The starting design was a nanobody modelled against acidic phospholipase A2 from the tiger snake, Notechis scutatus scutatus, with all three CDR loops and part of its framework touching the enzyme.

Target sequence: NVAQFDNMIECANYGSRPSWHYMEYGCYCGKEGSGTPVDELDRCCKAHDDCYTEAEKRRCHPKFSAYSWKCGSDGPTCDPETGCKRTVCDCDATAAKCFAKAPFNQANWNIDTETHCQ

Starting nanobody: QVQLQESGGGLVQPGGSLRLSCAASGFTFSDYNMYWVRQAPEKGLEWVSTISYDGFRKYYKDSVKGRFTVSRDNAKNTLYLQMNSLKPEDAAQYYCARFGVGPDDSTGFFYRGQGTQVTVSS

Structure prediction before any mutation:
């Protein structure tokens, strides 16, 4: 669920950046987006949005369903589960790791999506 | 149902101190990172501080570092903000916040209380 994703983001970056910065970034981070992703981090968010869309097609509820995970030495790790719990956990863990590797460009934070996301 | 109730605001002189509290109910408080945000009149919401779900990681806006201290008591479902050396620019409505899902399926600070007013004047 979204609270677990919030925790995973900080797990992956070892607390170096507050997770809420990733919720108001570019065209895709923190919302359903449109247009061309503005940079690498925004592409991570688009991929996460697409992952959630695919899970929803399979009748999962990615924003609300709880899964089982641990913060490991290499970042977030999903526990051995199957079905929706593992699918959604994999979406979130992949995105959290993607966010940790991508450069954060302050100019792309909190942009006007009506102007920049066509 | 998620409920957040802020308290502890008031009028202080520059250089004064206030301690804000936030009582939480309707969710498992110890599972969530918690946030302090503020809003001055006719301005947008401004992030102030974050504390991780377990209380070990704390983050601050640069302009409040060294003056504000965030803490939490998970046994009492309560979040705190100690504000020292207050400046006129700190005057705002202060909210505690939790992430949630909004009307457009977006993620953001959708769970906030009614806030508590901090006023700094000589």
């Amino acid at each position: 669920n979204v609270a677990q994703f919030d925790n995973m983001i900080e797990c992956a970056n070892y607390g170096s950046r507050p997770s809420w910065h990733y919720m108001e970034y570019g065209c895709y981070c923190g919302k359903e987006g449109s247009g061309t992703p503005v940079d690498e981090l925004d592409r991570c968010c688009k991929a996460h949005d697409d992952c959630y869309t695919e899970a929803e097609k399979r009748r999962c509820h990615p924003k609300f369903s709880a899964y089982s995970w641990k913060c490991g030495s290499d970042g977030p790790t999903c526990d051995p589960e199957t079905g929706c719990k593992r699918t959604v956990c994999d979406c979130d863990a992949t995105a959290a790791k993607c966010f940790a590797k991508a450069p954060f460009n302050q100019a792309n934070w909190n942009i006007d999506t009506e102007t920049h996301c066509q | 149902q998620v409920q957040l109730q802020e308290s502890g605001g008031g009028l202080v002189q520059p250089g004064g101190s206030l301690r804000l509290s936030c009582a939480a109910s309707g969710f498992t408080f110890s599972d969530y990172n918690m946030y302090w945000v503020r809003q001055a009149p006719e301005k947008g919401l401004e992030w102030v501080s974050t504390i991780s779900y377990d209380g070990f990681r704390k983050y601050y806006k640069d302009s409040v570092k060294g003056r504000f201290t965030v803490s939490r008591d998970n046994a009492k479902n309560t979040l705190y903000l100690q504000m020292n050396s207050l400046k006129p620019e700190d005057a705002a409505q202060y909210y505690c916040a939790r992430f949630g899902v909004g009307p457009d399926d977006s993620t953001g600070f959708f769970y906030r209380g009614q806030g508590t007013q901090v006023t700094v004047s000589s």

Residues are numbered sequentially along each chain, without an antibody numbering scheme. In CDR1, Asp31, Asn33 and Tyr35 shared hydrogen bonds with target Asp6, Asn7, Glu10 and Ser19. CDR2 lay against target Asn7, Glu10 and Gly15, and framework Trp47 against target Pro18 and Trp20. CDR3 stretched from target Trp20 and Met23 to Val2, Lys63 and Phe64. All structures and outcomes here were computed rather than measured, with each mutation judged by how a predictive model rated the interface.

The first candidate carried p.Phe99Arg, replacing a CDR3 ring that rested on target Asp6, Trp20 and Met23. It ranked lower, and the starting sequence remained the working design. No reliable pose emerged. Arginine might have paired with the aspartate, but its charge was probably a poor match for the nonpolar neighbours.

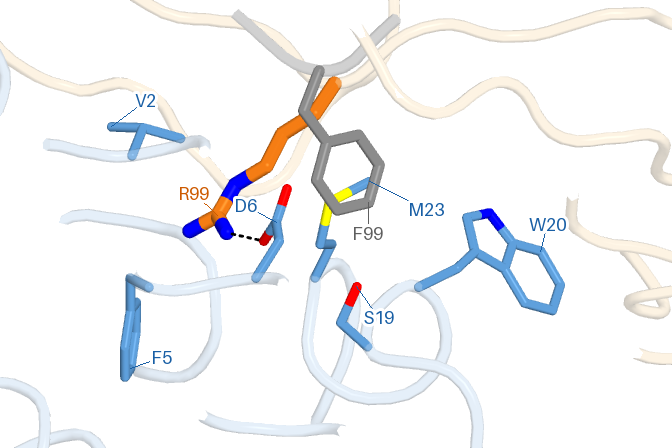
The site of p.Phe99Arg is shown near target Asp6, Trp20 and Met23, with the old side chain gray, the new one orange and target residues blue. These views use one predicted model apiece and draw its polar contacts as dashes; the discussion ignores those that don't recur across predictions.

Two positions along, p.Val101Trp enlarged a side chain that touched target Val2, Lys63 and Phe64. The mutation was predicted to stabilize the complex and entered the working design. In a shifted pose, the indole kept Val2 and Lys63 and exchanged Phe64 for target Phe5 and Tyr52. Reaching these aromatic residues plausibly outweighed the loss of the hydrogen bond from binder Asn33 to target Glu10.

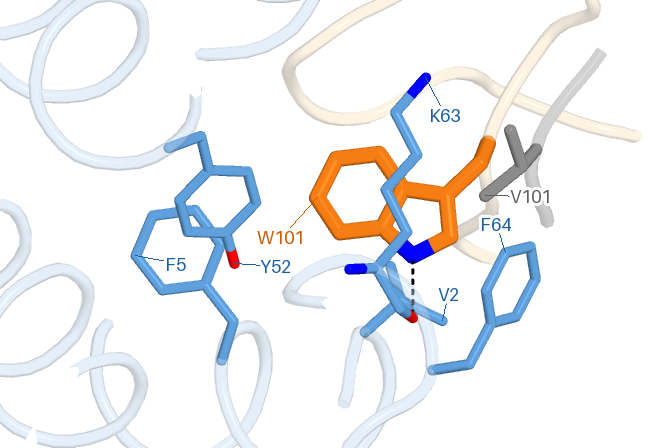
Target Val2, Phe5, Tyr52, Lys63 and Phe64 are drawn around p.Val101Trp.

The next candidate, p.Thr107His, altered a CDR3 residue that now only grazed target Gly30 and Lys31. Its rank was essentially unchanged, and threonine stayed. Histidine lay against target Lys31, Glu32 and Lys63 and hydrogen-bonded to Lys63, while binder Tyr35 lost its bond to target Ser19. The gains and losses may have cancelled.

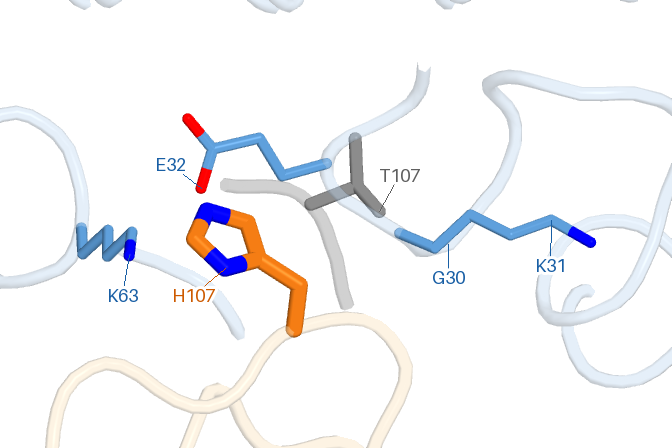
For p.Thr107His, the old binder is laid onto the new pose beside target Gly30, Lys31, Glu32 and Lys63.

With p.Trp101Ile, a branched aliphatic chain replaced the indole that touched target Val2, Phe5, Tyr52 and Lys63. This candidate underperformed in silico and was dropped. The pose moved, and isoleucine took up the same target partners as the original valine: Val2, Lys63 and Phe64. Hydrophobicity alone seemed insufficient without the shape to reach Phe5 and Tyr52.

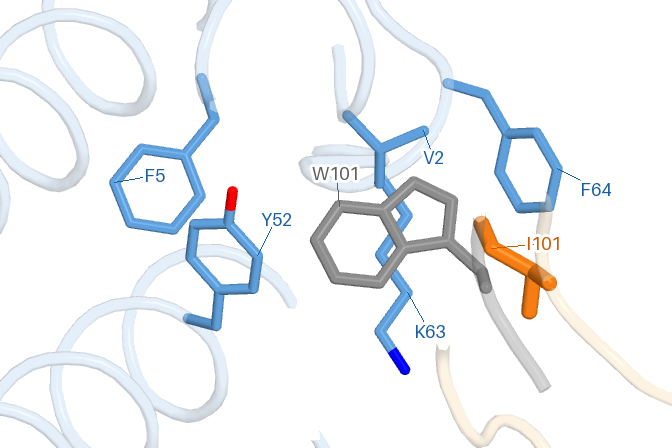
The mutation p.Trp101Ile appears with target Val2, Phe5, Tyr52, Lys63 and Phe64.

The mutation p.Gly102Glu added an acidic side chain where CDR3 made only glancing contact with target Lys63. The result was a predicted loss, so glycine was retained. The nanobody could not be placed with confidence, leaving the cause uncertain. The loop may have needed glycine's small size or backbone freedom more than a charge opposite the lysine.

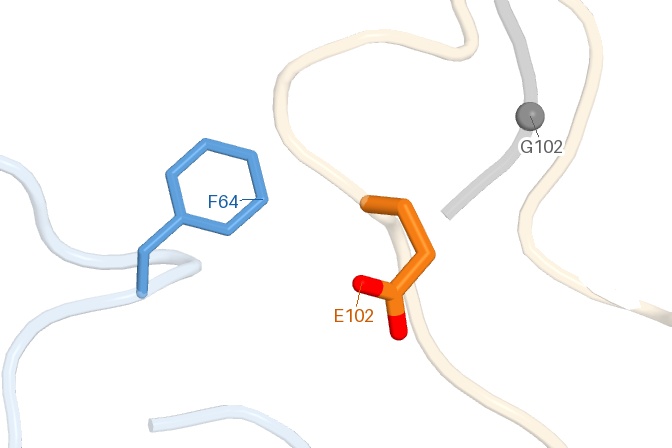
The site of p.Gly102Glu is shown with target Phe64, the old binder superimposed on the new pose.

One candidate combined p.Phe99Pro and p.Asp105Pro in CDR3. The phenylalanine had contacted target Val2, Phe5, Asp6 and Met23, whereas the aspartate merely brushed target Lys31, Glu32 and Lys63. The pair was predicted to be tolerated, without advantage, and was not kept. In a shifted pose, Pro99 touched only Asp6, Pro105 had no lasting partner, and binder Phe110 settled on target Met23. The ring at position 99 thus appeared dispensable, perhaps because another ring covered part of its surface.

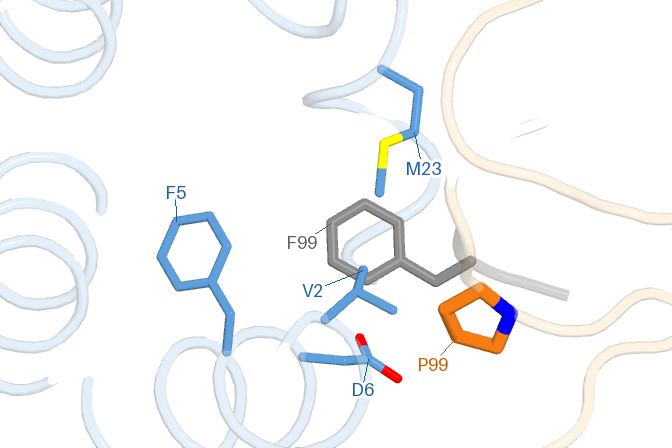
The mutation p.Phe99Pro is drawn beside target Val2, Phe5, Asp6 and Met23.

Further along CDR3, p.Gly108Phe placed a ring on a residue that had scarcely met target Gly30. The candidate ranked about level with the working design, which stood. The new ring reached target Val2 and Met23, but binder Phe99 lost Val2, suggesting that nonpolar contact had partly been redistributed.

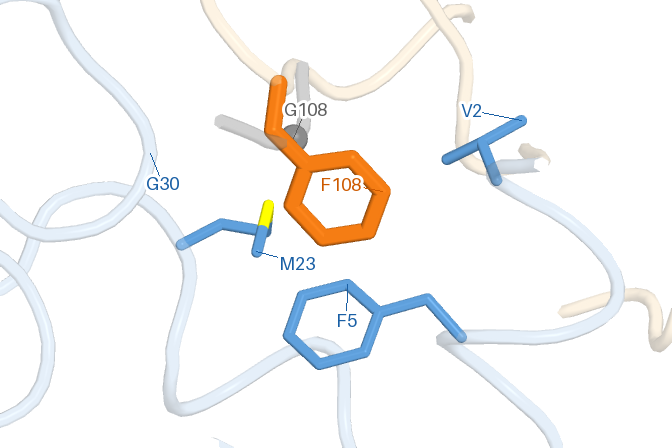
Target Val2, Phe5, Met23 and Gly30 accompany p.Gly108Phe.

Next, p.Phe99Pro was paired with p.Trp101Phe. Both old rings had touched target Val2 and Phe5, with the phenylalanine also on Asp6 and Met23 and the tryptophan on Tyr52 and Lys63. This candidate outperformed the working design in silico, and both mutations were carried forward. Pro99 sat on target Asp6, and Phe101 retained Val2, Tyr52 and Lys63. Binder Ser106 gained target Tyr52, and binder Phe110 gained target Met23. A stiffer, less bulky loop may have fitted more closely, although neither mutation was tested alone and the credit belonged to the pair.

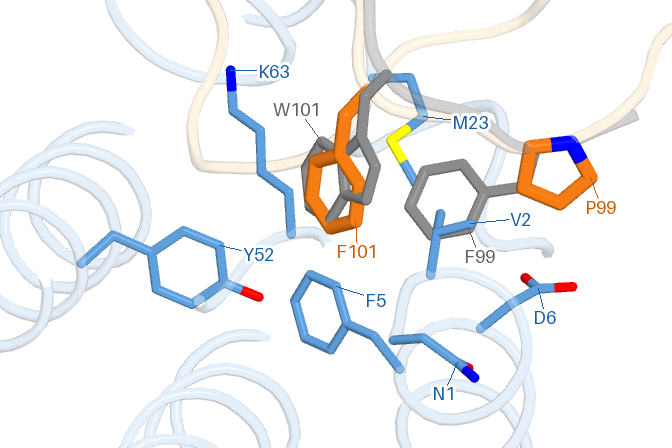
The mutations p.Trp101Phe and p.Phe99Pro are shown among target Val2, Phe5, Asp6, Met23, Tyr52 and Lys63.

The mutation p.Pro99His then replaced the proline lying against target Asp6. It was predicted to be severely damaging, and proline remained. With no dependable pose, contacts could not explain the result. Together with the earlier arginine, it suggested that this position accepted nonpolar residues more readily than large polar ones.

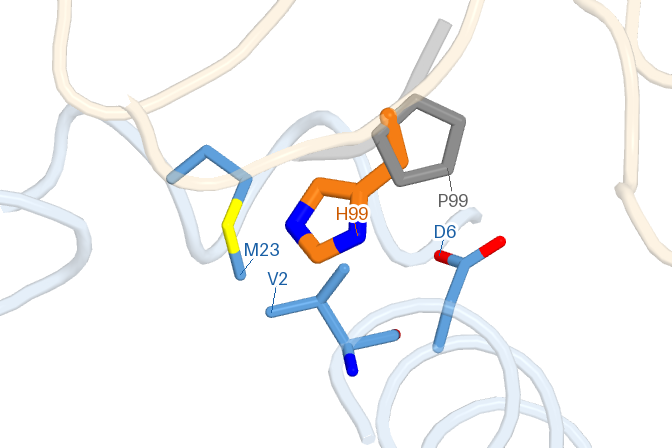
The site of p.Pro99His is drawn with target Val2, Asp6 and Met23.

In the remodelled loop, p.Thr107His was tried again. Threonine now hydrogen-bonded to the backbone of target Tyr28 and Gly30 and touched target Cys29, Cys45 and His48. Neither a gain nor a loss was predicted, and threonine was kept. Histidine instead bonded to the backbone of target Lys31, Glu32 and Gly33. This target loop apparently offered alternative anchor points of similar worth.

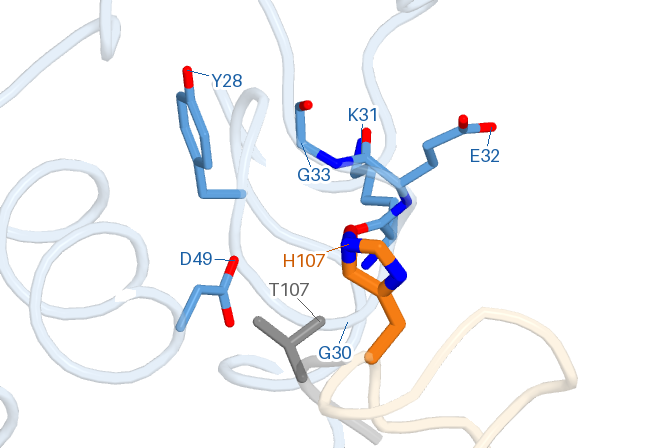
Target Tyr28, Gly30, Lys31, Glu32 and Gly33 are drawn around p.Thr107His, with the old binder overlaid on the new pose.

The candidate p.Gly108Tyr changed a glycine in faint contact with target Met23, Gly30 and Lys31. It ranked higher and became the working design. Tyrosine lay against target Val2, Phe5 and Ser19, and the backbone of binder Gly102 gained a hydrogen bond to target Lys63. The ring probably filled space left open by glycine. Phenylalanine had been neutral here while the binder still carried Phe99 and Trp101, so the difference could have come from the hydroxyl, the roomier loop, or both.

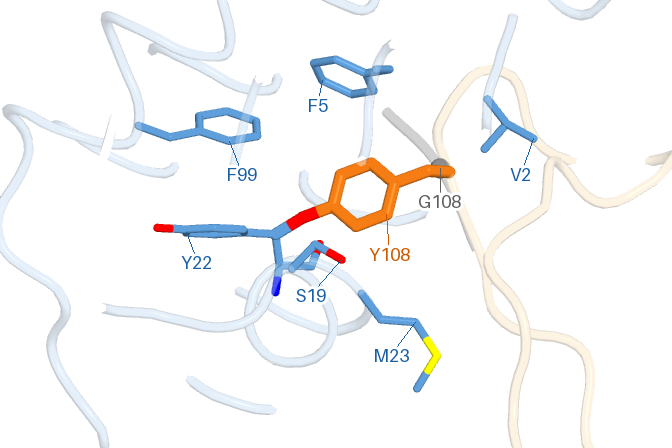
The mutation p.Gly108Tyr appears with target Val2, Phe5, Ser19, Tyr22 and Met23.

Another candidate joined p.Tyr35Ser in CDR1 with p.Ser106Arg in CDR3. The tyrosine had leaned on target Asp6 and hydrogen-bonded to it and Ser19, while the serine skimmed target Asp49, Tyr52 and Lys63. A large predicted loss ruled the pair out. Arg106 formed salt bridges with target Glu32 and Glu56, but Ser35 made no persistent contact, and in the altered pose framework Val37 and Trp47 left target Trp20. The new ion pairs seemingly could not repay these losses, though either mutation might have been responsible.

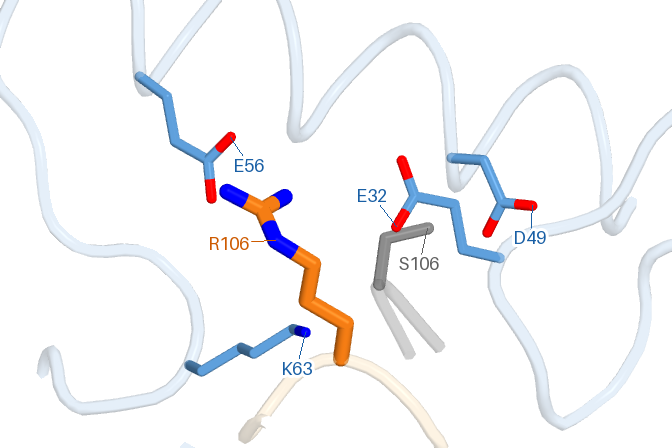
Target Glu32, Asp49, Glu56 and Lys63 are shown around p.Ser106Arg.

The adjacent CDR1 mutations p.Tyr32Val and p.Asn33Lys replaced a ring resting on target Ala3 and an amide hydrogen-bonded to target Asp6 and Asn7. They were predicted to destabilize the complex greatly and were discarded. Val32 lost steady contact, while Lys33 kept a bond to Asn7 and formed salt bridges with target Asp6 and Glu10. The nanobody shifted, its Tyr35 bonding to Glu10 in place of Asp6 and its Arg57 no longer lying against Glu10. The long lysine may have displaced its neighbours despite its complementary charge, but its effect could not be separated from the missing ring.

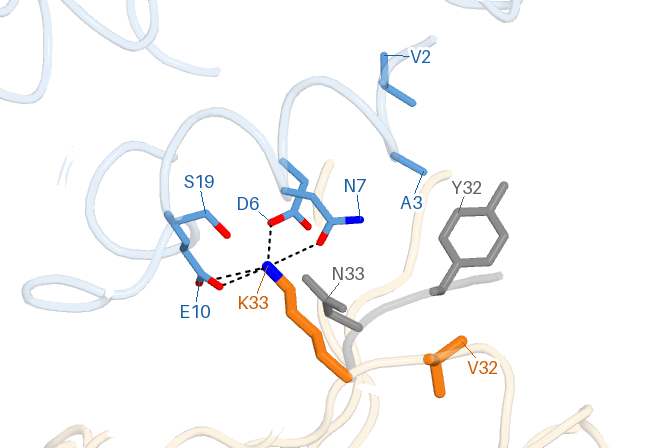
The mutations p.Asn33Lys and p.Tyr32Val are drawn beside target Ala3, Asp6, Asn7 and Glu10.

Back in CDR3, p.Asp105Leu accompanied p.Tyr108Trp. The aspartate had bonded through its backbone to target Lys63, and the tyrosine had touched target Val2, Phe5 and Ser19. The candidate performed comparably in silico and was not adopted. Leucine preserved the backbone bond and added target Phe64. Tryptophan kept Val2 and Ser19 but traded Phe5 for target Tyr22 and Gly30, while binder Phe101 lost target Tyr52. The exchange appeared roughly even.

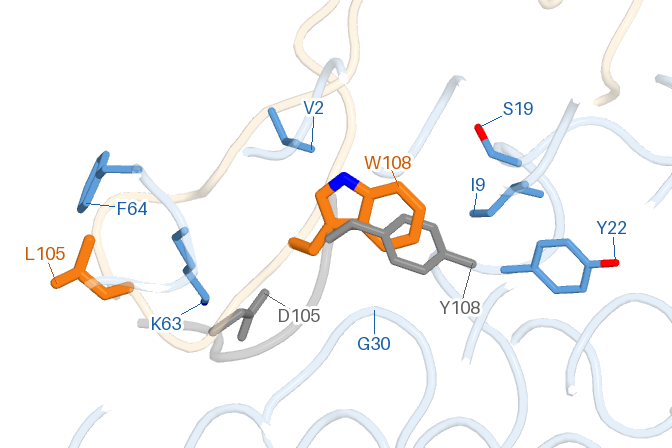
Target Val2, Ser19, Tyr22, Gly30, Lys63 and Phe64 are shown with p.Tyr108Trp and p.Asp105Leu.

The mutation p.Phe110Leu exchanged a CDR3 ring on target Ser19, Trp20 and Met23 for an aliphatic chain. It ranked far lower, and phenylalanine stayed. Leucine still met Trp20 and Met23 but lost Ser19. Elsewhere, binder Phe101 parted from target Tyr52, binder Tyr108 from target Phe5, and binder Gly102 lost its bond to target Lys63. These distant changes suggested that the ring had helped position the whole loop.

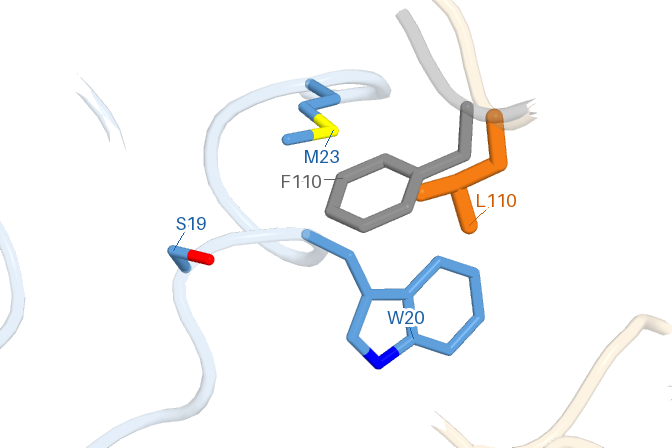
The site of p.Phe110Leu is shown against target Ser19, Trp20 and Met23.

With p.Phe101Pro, proline replaced the ring that contacted target Val2, Phe5, Tyr52 and Lys63. The predicted loss was large, and the working design was left unchanged. Proline reached only target Lys63 and Phe64, and as the pose moved, binder Arg57 and Tyr59 lost contacts with target Glu10. Like valine and isoleucine, proline missed Phe5 and Tyr52, and it may also have distorted the loop.

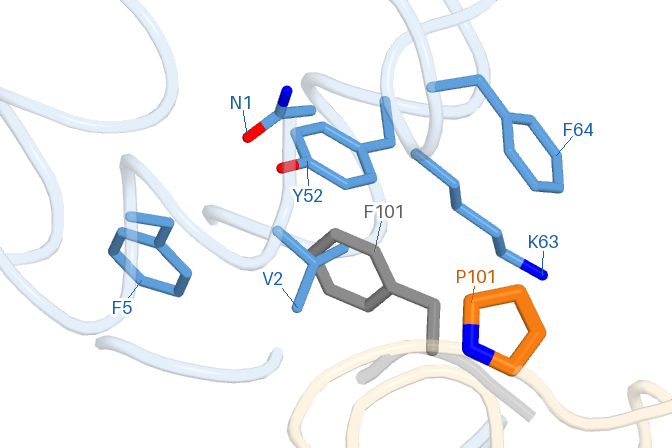
Target Val2, Phe5, Tyr52, Lys63 and Phe64 are drawn with p.Phe101Pro.

The same ring was changed by p.Phe101Asp, together with p.Tyr53Gln at a CDR2 residue that lightly touched target Asn7. The candidate underperformed badly in silico and was set aside. No trustworthy pose was obtained. Placing a carboxylate among the ring's largely nonpolar partners was a plausible cause, even with target Lys63 nearby, but a contribution from the glutamine could not be excluded.

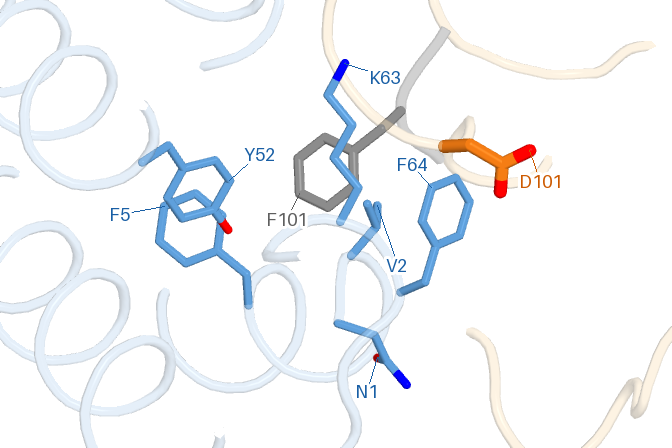
The mutation p.Phe101Asp appears among target Val2, Phe5, Tyr52, Lys63 and Phe64.

In CDR2, p.Arg57Lys replaced an arginine that lay against target Glu10 and formed a salt bridge with it. The mutation was predicted to be tolerated but brought no gain, so arginine was retained. Lysine preserved the salt bridge, suggesting that either positive side chain could serve.

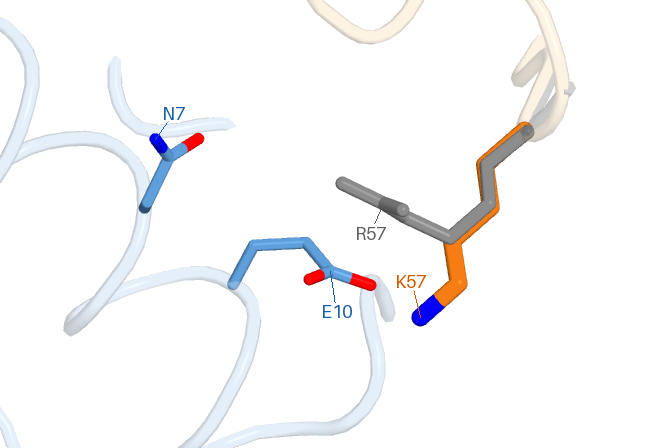
The site of p.Arg57Lys is drawn with target Asn7 and Glu10.

The best design overall differed from the starting nanobody by p.Phe99Pro, p.Val101Phe and p.Gly108Tyr, all in CDR3. It ranked far higher than the start, and its interface was predicted with moderate confidence.

Final nanobody: QVQLQESGGGLVQPGGSLRLSCAASGFTFSDYNMYWVRQAPEKGLEWVSTISYDGFRKYYKDSVKGRFTVSRDNAKNTLYLQMNSLKPEDAAQYYCARPGFGPDDSTYFFYRGQGTQVTVSS

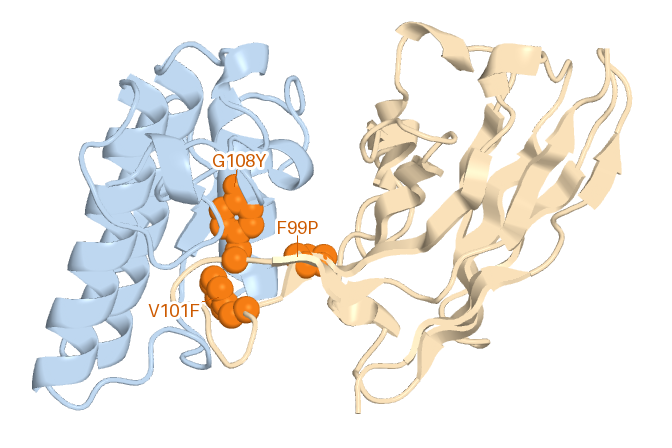
The whole final complex is shown with the target pale blue, the binder pale orange and the side chains that differ from the start as orange spheres.

The predictions favored a binder that laid aromatic CDR3 side chains across the target's helical surface. Position 101 did best with a ring reaching target Val2, Phe5 and Tyr52, and Phe110 on target Ser19, Trp20 and Met23 could not be replaced by leucine. Position 108 suited tyrosine against target Val2, Phe5 and Ser19, with tryptophan tolerated in one combination. Proline at 99, adopted together with Phe101, and glycine at 102 completed the preferred loop. Around it, the best model kept Tyr32 on target Ala3, the neutral hydrogen-bonding residues Asn33 and Tyr35 at target Asp6, a positive residue at 57 facing target Glu10, and framework Val37, Leu45 and Trp47 around target Trp20. Binder positions 105 and 107 were more permissive.

The predictions disfavored large polar residues at binder position 99, non-aromatic residues at 101 and glutamate at 102. They also disfavored paired mutations that gained salt bridges while giving up a CDR1 tyrosine and framework contact with target Trp20.